The target is the HTH-type transcriptional regulator SarZ from Eubacteriales.

Target sequence: MDVKEFRDELLTSFLVVQSYLEDSLNPVCRECGLTLQQFRILIELDRHPGRKAGDLSDTVGIQRGNIASICKKMEQNGWVERRRSQEDERIVMVSLTDKGRDAKKTVENMMTDRVRAVLERESEETFDNIRAGLASLCKVMERINSYE

Starting minibinder sequence: SNAFWDYLYTTVNFIGAIFQSSKLIDEIEDSGDNSREARALKRKLERRKAFHERELKELLEEIEADQ

Computed backbone of the complex, before any changes:
């Protein structure tokens, strides 16, 4: 197996994991009145209070033409605040509200409850295998990213 | 207290974006396309890759600090 084949297999595996994670998050977000994209935006705003809408779209991978309407809808629901920059009125600044922070926490809690029921049925051997696989992957990635 | 899902989802998205940018850059380089459009796309992908690499580093530092 060459390096490109290994990287492509890793990318495919991560995309599969991402797909399963999104499948789990989508119904939880919908129950909270959120789309998955809106949840991504809440996460980023909690990490970096006060962001340009353009920077936000870059981080979450949303086209700039779409970010404005998504943030406007989120403002209407009270999750974010939007204001124009004093330096350039074409720039919209987006900030997380307390209601938005609470909505994000509700999704987190619902996901934890959902996963807890499944994890209680799993054997310790399953978790040992996952830990060992992740440790091995991290070691290989460190060697790939190493200067030497 | 229970930001685990946020960290996991964000980490997976950042890693995916980095690998996808790397794959697309490799495809442009392997194609031999040196047009103005191909060079512009490659520069855009390189900036996106670097941006997500920086974001991932910051996120991992946040996870460490939160533990």
């Amino acid at each position: 197996m060459d390096v490109k084949e290994f990287r492509d297999e890793l990318l495919t595996s991560f995309l599969v994991v991402q797909s399963y994670l999104e499948d789990s998050l989508n119904p939880v977000c919908r129950e909270c009145g959120l789309t998955l994209q809106q949840f991504r935006i809440l996460i980023e705003l909690d990490r970096h209070p006060g962001r340009k809408a353009g920077d936000l779209s870059d981080t979450v991978g949303i086209q700039r033409g779409n970010i404005a309407s998504i943030c406007k809808k989120m403002e209407q629901n009270g999750w974010v605040e939007r204001r124009r920059s004093q330096e350039d009125e074409r720039i919209v600044m987006v900030s997380l509200t307390d209601k938005g922070r609470d909505a994000k926490k509700t999704v987190e809690n619902m996901m934890t409850d959902r996963v807890r029921a499944v994890l209680e049925r799993e054997s310790e051997e399953t978790f040992d295998n996952i830990r060992a696989g992740l440790a091995s992957l991290c070691k290989v990635m460190e060697r790939i990213n190493s200067y030497e | 207290s229970n930001a685990f899902w946020d960290y996991l989802y964000t980490t997976v998205n950042f890693i995916g974006a980095i690998f996808q940018s790397s794959k697309l850059i490799d495809e442009i380089e392997d194609s031999g396309d040196n047009s103005r459009e191909a060079r512009a796309l490659k520069r855009k992908l390189e900036r996106r890759k670097a941006f997500h690499e920086r974001e991932l580093k910051e996120l991992l530092e946040e996870i460490e600090a939160d533990q």

Nothing here is measured in a lab: every structure and every effect is a computed prediction.

## Design 1: Phe19Leu

Q: What's the verdict on Phe19Leu, in the first helix of the starting binder, our initial reference?

A: Favourable: predicted binding improves, and this design becomes the reference. Phenylalanine rests against target Leu10, Leu11 and Met141, while leucine keeps only the leucines. Binder Val12 gains target Val17 and Leu21, and binder Asn2 hydrogen-bonds to target Asn109. The smaller hydrophobic side chain may let the helix settle better.

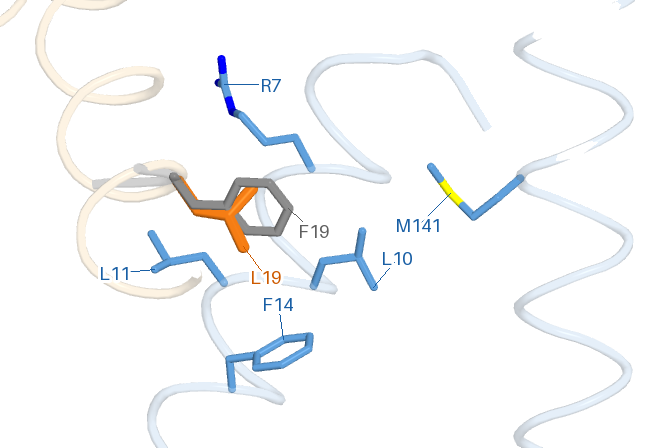
Phe19Leu near target Arg7, Leu10, Leu11, Phe14 and Met141, with the old side chain gray, the new one orange and target residues blue. Throughout, dashed lines are the polar contacts of just the one model drawn; only those that persist from model to model count as bonds in the text.

## Design 2: Lys23Asp

Q: Imagine a binder that differs from the reference only by Lys23Asp, in the first helix. How would its affinity compare?

A: Lower predicted affinity, so lysine stays. Lysine lies against target Asp8 and Leu11. Aspartate keeps the Leu11 contact but brings a negative charge close to Asp8, which probably repels it. Binder Val12 and Asp26 also lose some packing.

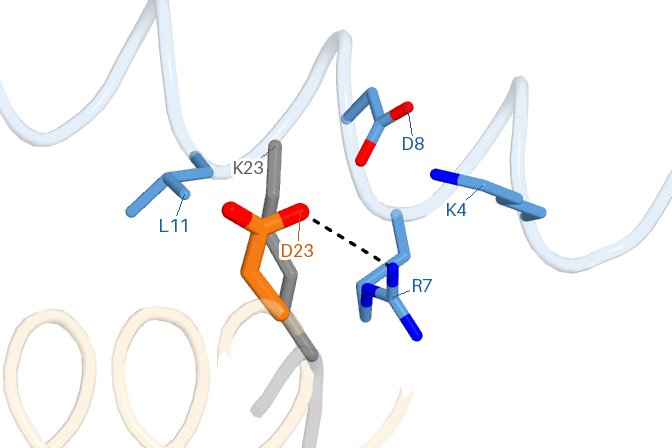
Lys23Asp with target Lys4, Arg7, Asp8 and Leu11.

## Design 3: Asp30Ala

Q: Which bin fits Asp30Ala, further along the first helix: stronger binder, weaker binder or no change?

A: No change is predicted, and the reference stands. Aspartate forms a salt bridge with target Lys4, whereas alanine makes no lasting contact. That charge pair appears to contribute little.

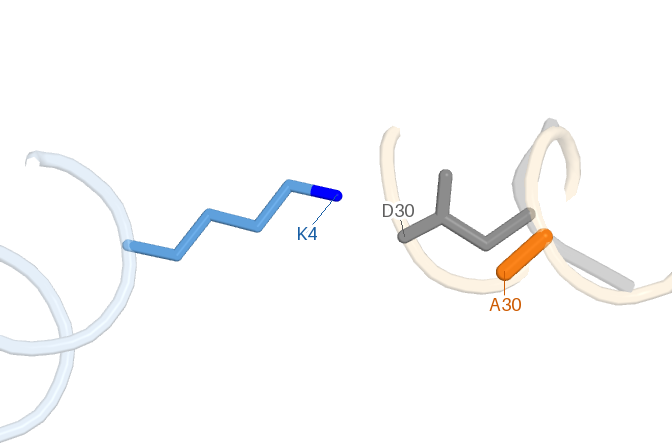
Asp30Ala with target Lys4.

## Design 4: Glu62Trp

Q: Is Glu62Trp, in the binder's second helix, expected to keep, gain or lose binding?

A: It is expected to keep it, and the swap is set aside. Glutamate's salt bridge with target Arg47 gives way to a glancing contact from tryptophan. The bridge seems dispensable, and the large ring finds little to rest on.

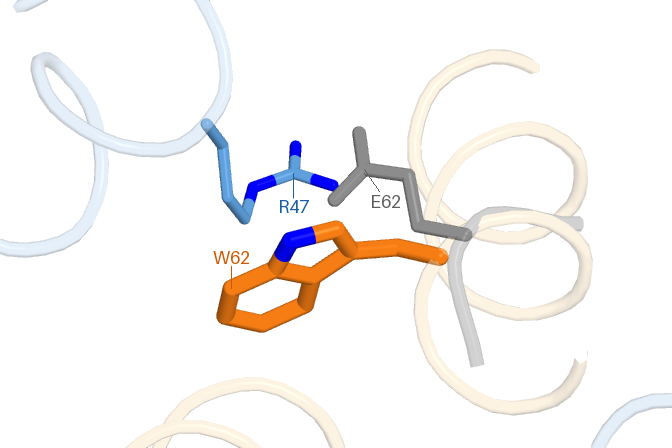
Glu62Trp with target Arg47, the old binder overlaid on the new pose.

## Design 5: Phe14Tyr

Q: What's the verdict on Phe14Tyr, in the binder's first helix?

A: Neutral. Predicted binding is about the same, so phenylalanine stays. Its ring rests on target Thr59, whereas tyrosine lies against target Glu44 and hydrogen-bonds to Glu44 and Arg47, amid smaller shifts elsewhere. The new bonds may only repay the cost of taking the hydroxyl out of water.

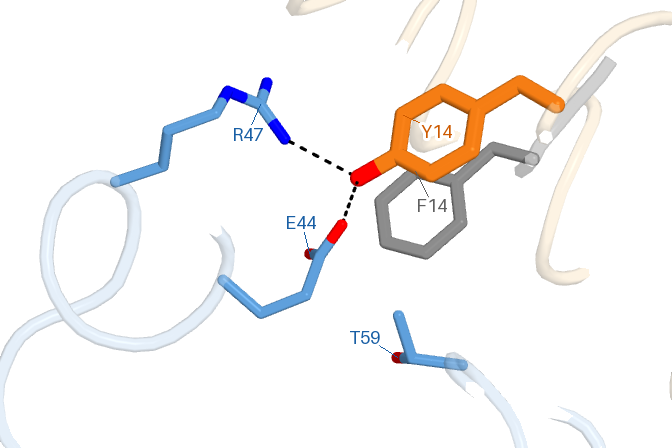
Phe14Tyr with target Glu44, Arg47 and Thr59.

## Design 6: Phe51Ser

Q: Picture the reference with only Phe51Ser, in the second helix. How would its affinity compare?

A: Comparable predicted affinity, and the reference holds. Serine gives up the ring's packing against target Asp58 and Thr59. Binder His52 and Glu55 gain hydrogen bonds to that threonine, the former to its backbone, which may compensate.

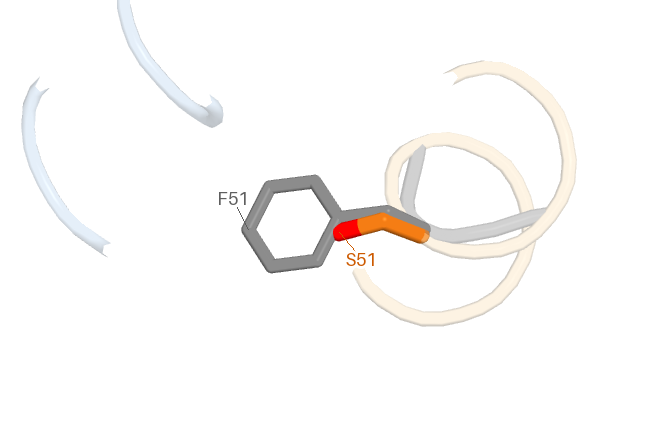
Phe51Ser, the old binder overlaid on the new pose, with no target residue near enough to draw.

## Design 7: Asn2Ser

Q: Does Asn2Ser, in the binder's opening loop, count as stronger, weaker or no change?

A: No change in predicted binding, so asparagine remains. Its hydrogen bond to target Asn109 disappears, and serine only grazes target Glu108. The bond seems to matter little.

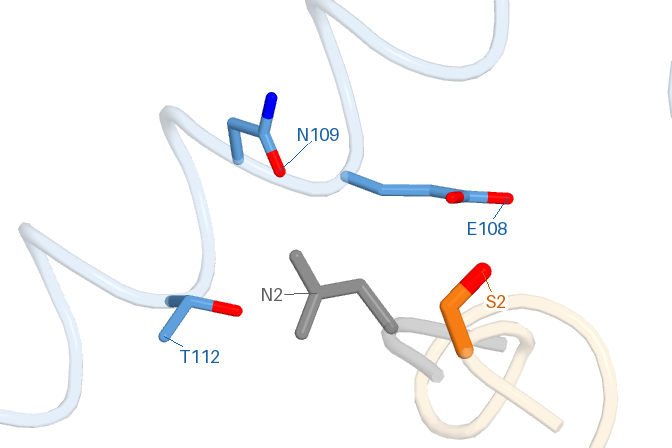
Asn2Ser with target Glu108, Asn109 and Thr112.

## Design 8: Asn13Ser

Q: Should we expect Asn13Ser, in the first helix, to keep, gain or lose binding?

A: It is predicted to keep it, and the reference is unchanged. Asparagine hydrogen-bonds to target Gln18 and leans on Arg40, while the shorter serine scarcely reaches either. Neither contact appears essential.

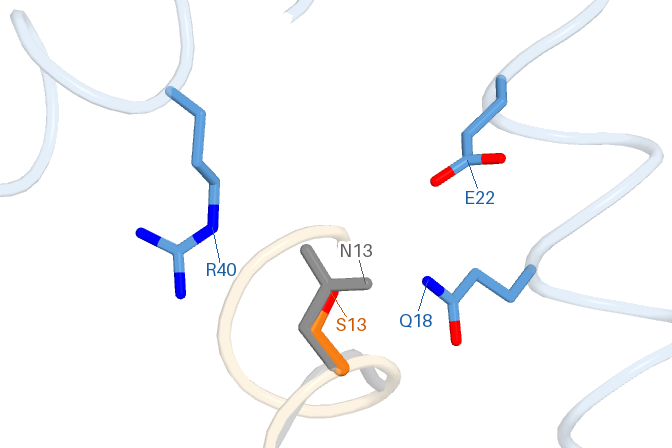
Asn13Ser with target Gln18, Glu22 and Arg40.

## Design 9: Phe14Val

Q: What's the verdict on Phe14Val, in the binder's first helix?

A: Neutral. Computed binding is roughly unchanged, and valine is not adopted. It loses the contact with target Thr59 and finds no steady replacement, though binder Trp5 gains target Leu21 and binder Leu19 gains target Arg7. Alongside the tyrosine result, this suggests a tolerant position.

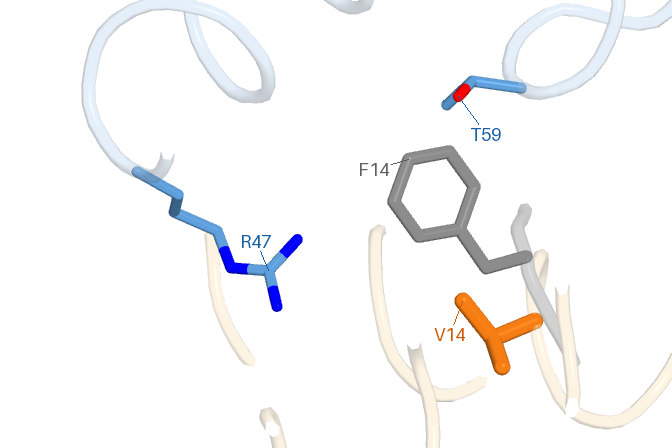
Phe14Val with target Arg47 and Thr59.

## Design 10: Asp6Ser

Q: Suppose the only difference from the reference is Asp6Ser, early in the first helix. How would affinity compare?

A: Higher predicted affinity, so Ser6 joins Leu19 in the new reference. Aspartate forms a salt bridge with target Lys104 but sits against the like-charged Glu108. Serine keeps the packing on target Ile43 and hydrogen-bonds to Glu108, as do the backbones of binder Phe4, Trp5 and Ser6. Relief from repulsion probably outweighs the lost bridge.

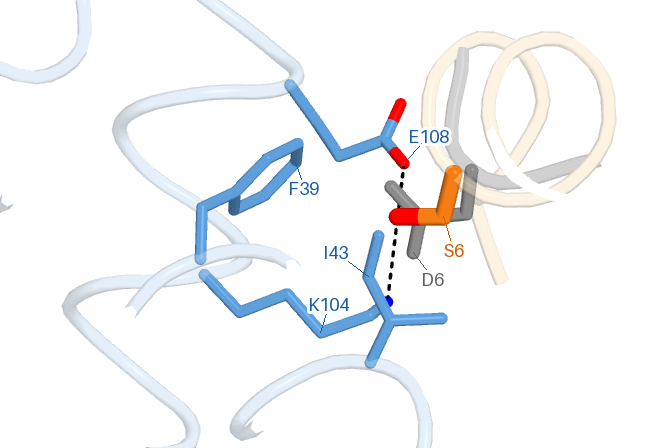
Asp6Ser with target Phe39, Ile43, Lys104 and Glu108.

## Design 11: Tyr9Gln

Q: Where does Tyr9Gln, in the first helix, belong: stronger binder, weaker binder or no change?

A: Weaker binder, by prediction, so tyrosine stays. It nestles among target Leu21, Glu22, Leu25, Leu36, Phe39 and Arg40, and hydrogen-bonds to Glu22. Glutamine reaches only target Leu21, Leu25 and Ile43, probably underfilling this largely hydrophobic pocket. The binder's backbone bonds to target Glu108 also vanish.

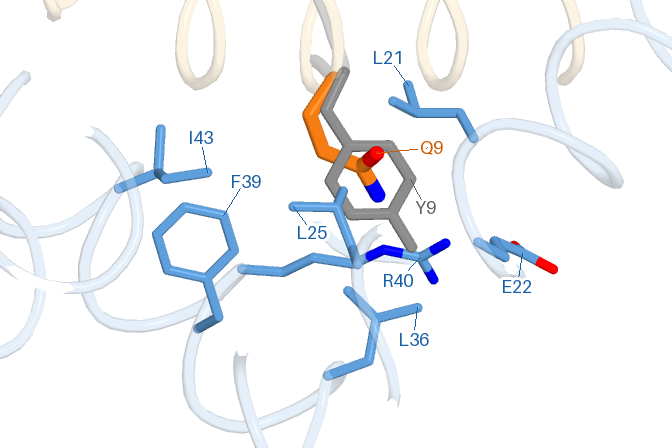
Tyr9Gln with target Leu21, Glu22, Leu25, Leu36, Phe39, Arg40 and Ile43.

## Design 12: Ala3Lys

Q: Is Ala3Lys, in the opening loop, likely to keep, gain or lose binding?

A: It is expected to keep it, and the reference stands. Alanine brushes target Lys104 and Glu108, and lysine brushes only the latter. The backbone bonds to Glu108 vanish here too, which suggests that the cost of Tyr9Gln comes mainly from its pocket.

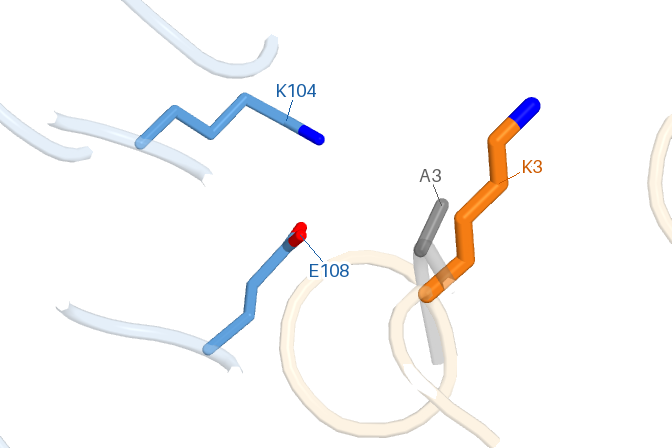
Ala3Lys with target Lys104 and Glu108.

## Design 13: Gly16Ile

Q: What's the verdict on Gly16Ile, midway along the first helix?

A: Very favourable: predicted binding improves by a large margin, making this the reference. Glycine hardly reaches target Leu11, whereas isoleucine fits against target Phe14, Leu15 and Gln18. Binder Val12 gains target Phe14 and Leu21, and binder Ser22 hydrogen-bonds to target Arg7, though binder Lys23 leaves target Leu11. Isoleucine probably fills a gap, and replacing flexible glycine may also steady the helix.

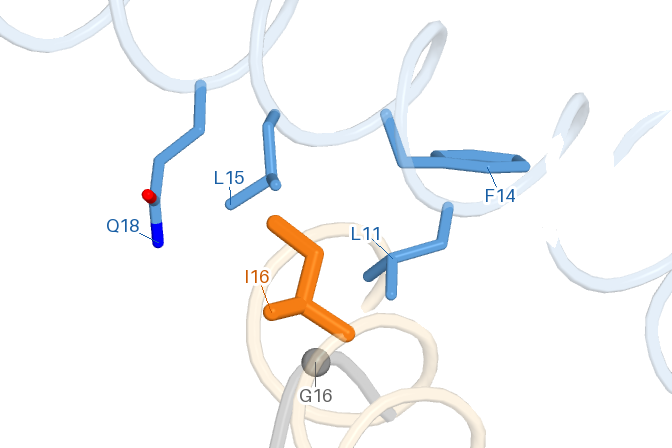
Gly16Ile with target Leu11, Phe14, Leu15 and Gln18.

## Design 14: Trp5Ile

Q: Imagine the reference altered only by Trp5Ile, early in the first helix. How would its affinity compare?

A: Comparable predicted affinity, and tryptophan is retained. It contacts target Leu21, Glu108, Met111 and Val115 and hydrogen-bonds to Thr112, while isoleucine keeps only Met111. The contacts do not explain why so much can be lost so cheaply.

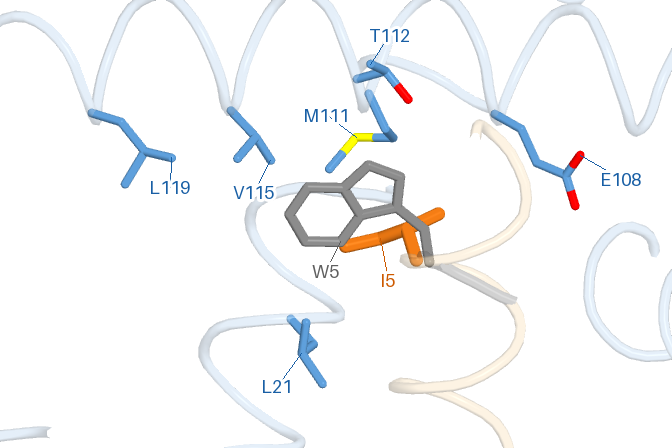
Trp5Ile with target Leu21, Glu108, Met111, Thr112, Val115 and Leu119.

## Design 15: Asn13Leu

Q: How would you sort Asn13Leu, in the first helix: stronger binder, weaker binder or no change?

A: No change is predicted, so asparagine stays. Leucine lies against target Gln18 and Arg40 without asparagine's hydrogen bond to Gln18. As with serine, that bond looks optional.

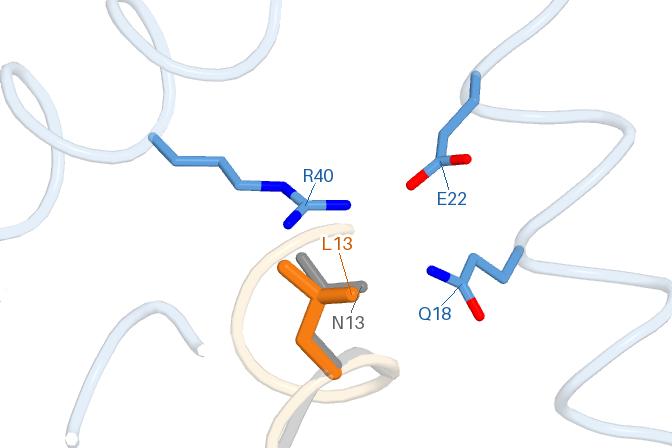
Asn13Leu with target Gln18, Glu22 and Arg40.

## Design 16: Asn2Tyr

Q: Would Asn2Tyr, in the opening loop, be expected to keep, gain or lose binding?

A: It is predicted to keep it, and the reference holds. In this reference asparagine only skims target Glu108, and tyrosine does the same, so the added ring apparently goes unused.

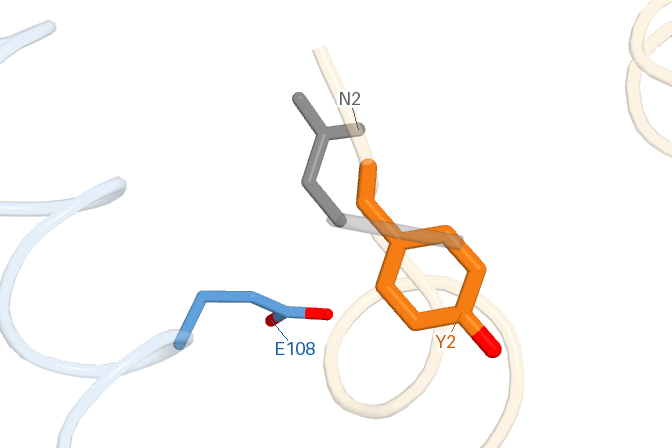
Asn2Tyr with target Glu108.

## The best design

The best design combines Phe19Leu, Asp6Ser and Gly16Ile, and is predicted to bind far better than the start, with a confidently modelled interface.

Final sequence: SNAFWSYLYTTVNFIIAILQSSKLIDEIEDSGDNSREARALKRKLERRKAFHERELKELLEEIEADQ

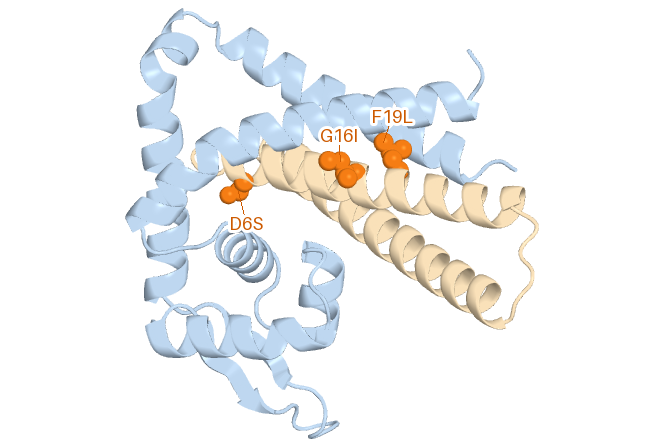
The whole final complex, with the target pale blue, the binder pale orange and the changed side chains Ser6, Ile16 and Leu19 as orange spheres.

## What this target wants

The predictions favour a binder whose first helix carries the interface with well-fitted hydrophobic side chains. Isoleucine at position 16, against target Phe14, Leu15 and Gln18, gives the largest gain. Tyrosine at 9 fills a pocket and bonds to target Glu22, while leucine at 19 suits target Leu10 and Leu11 better than phenylalanine does. Beside the target's acidic residues, they favour a small, neutral hydrogen-bonding serine at 6, near Glu108, and lysine over aspartate at 23, near Asp8.

The single swaps tried at binder positions 2, 3, 5, 13, 14, 30, 51 and 62 leave predicted binding about the same, even when a salt bridge or broad packing is lost. The choices to avoid, by these predictions, are aspartate at 6 or 23, glutamine at 9, phenylalanine at 19 and glycine at 16.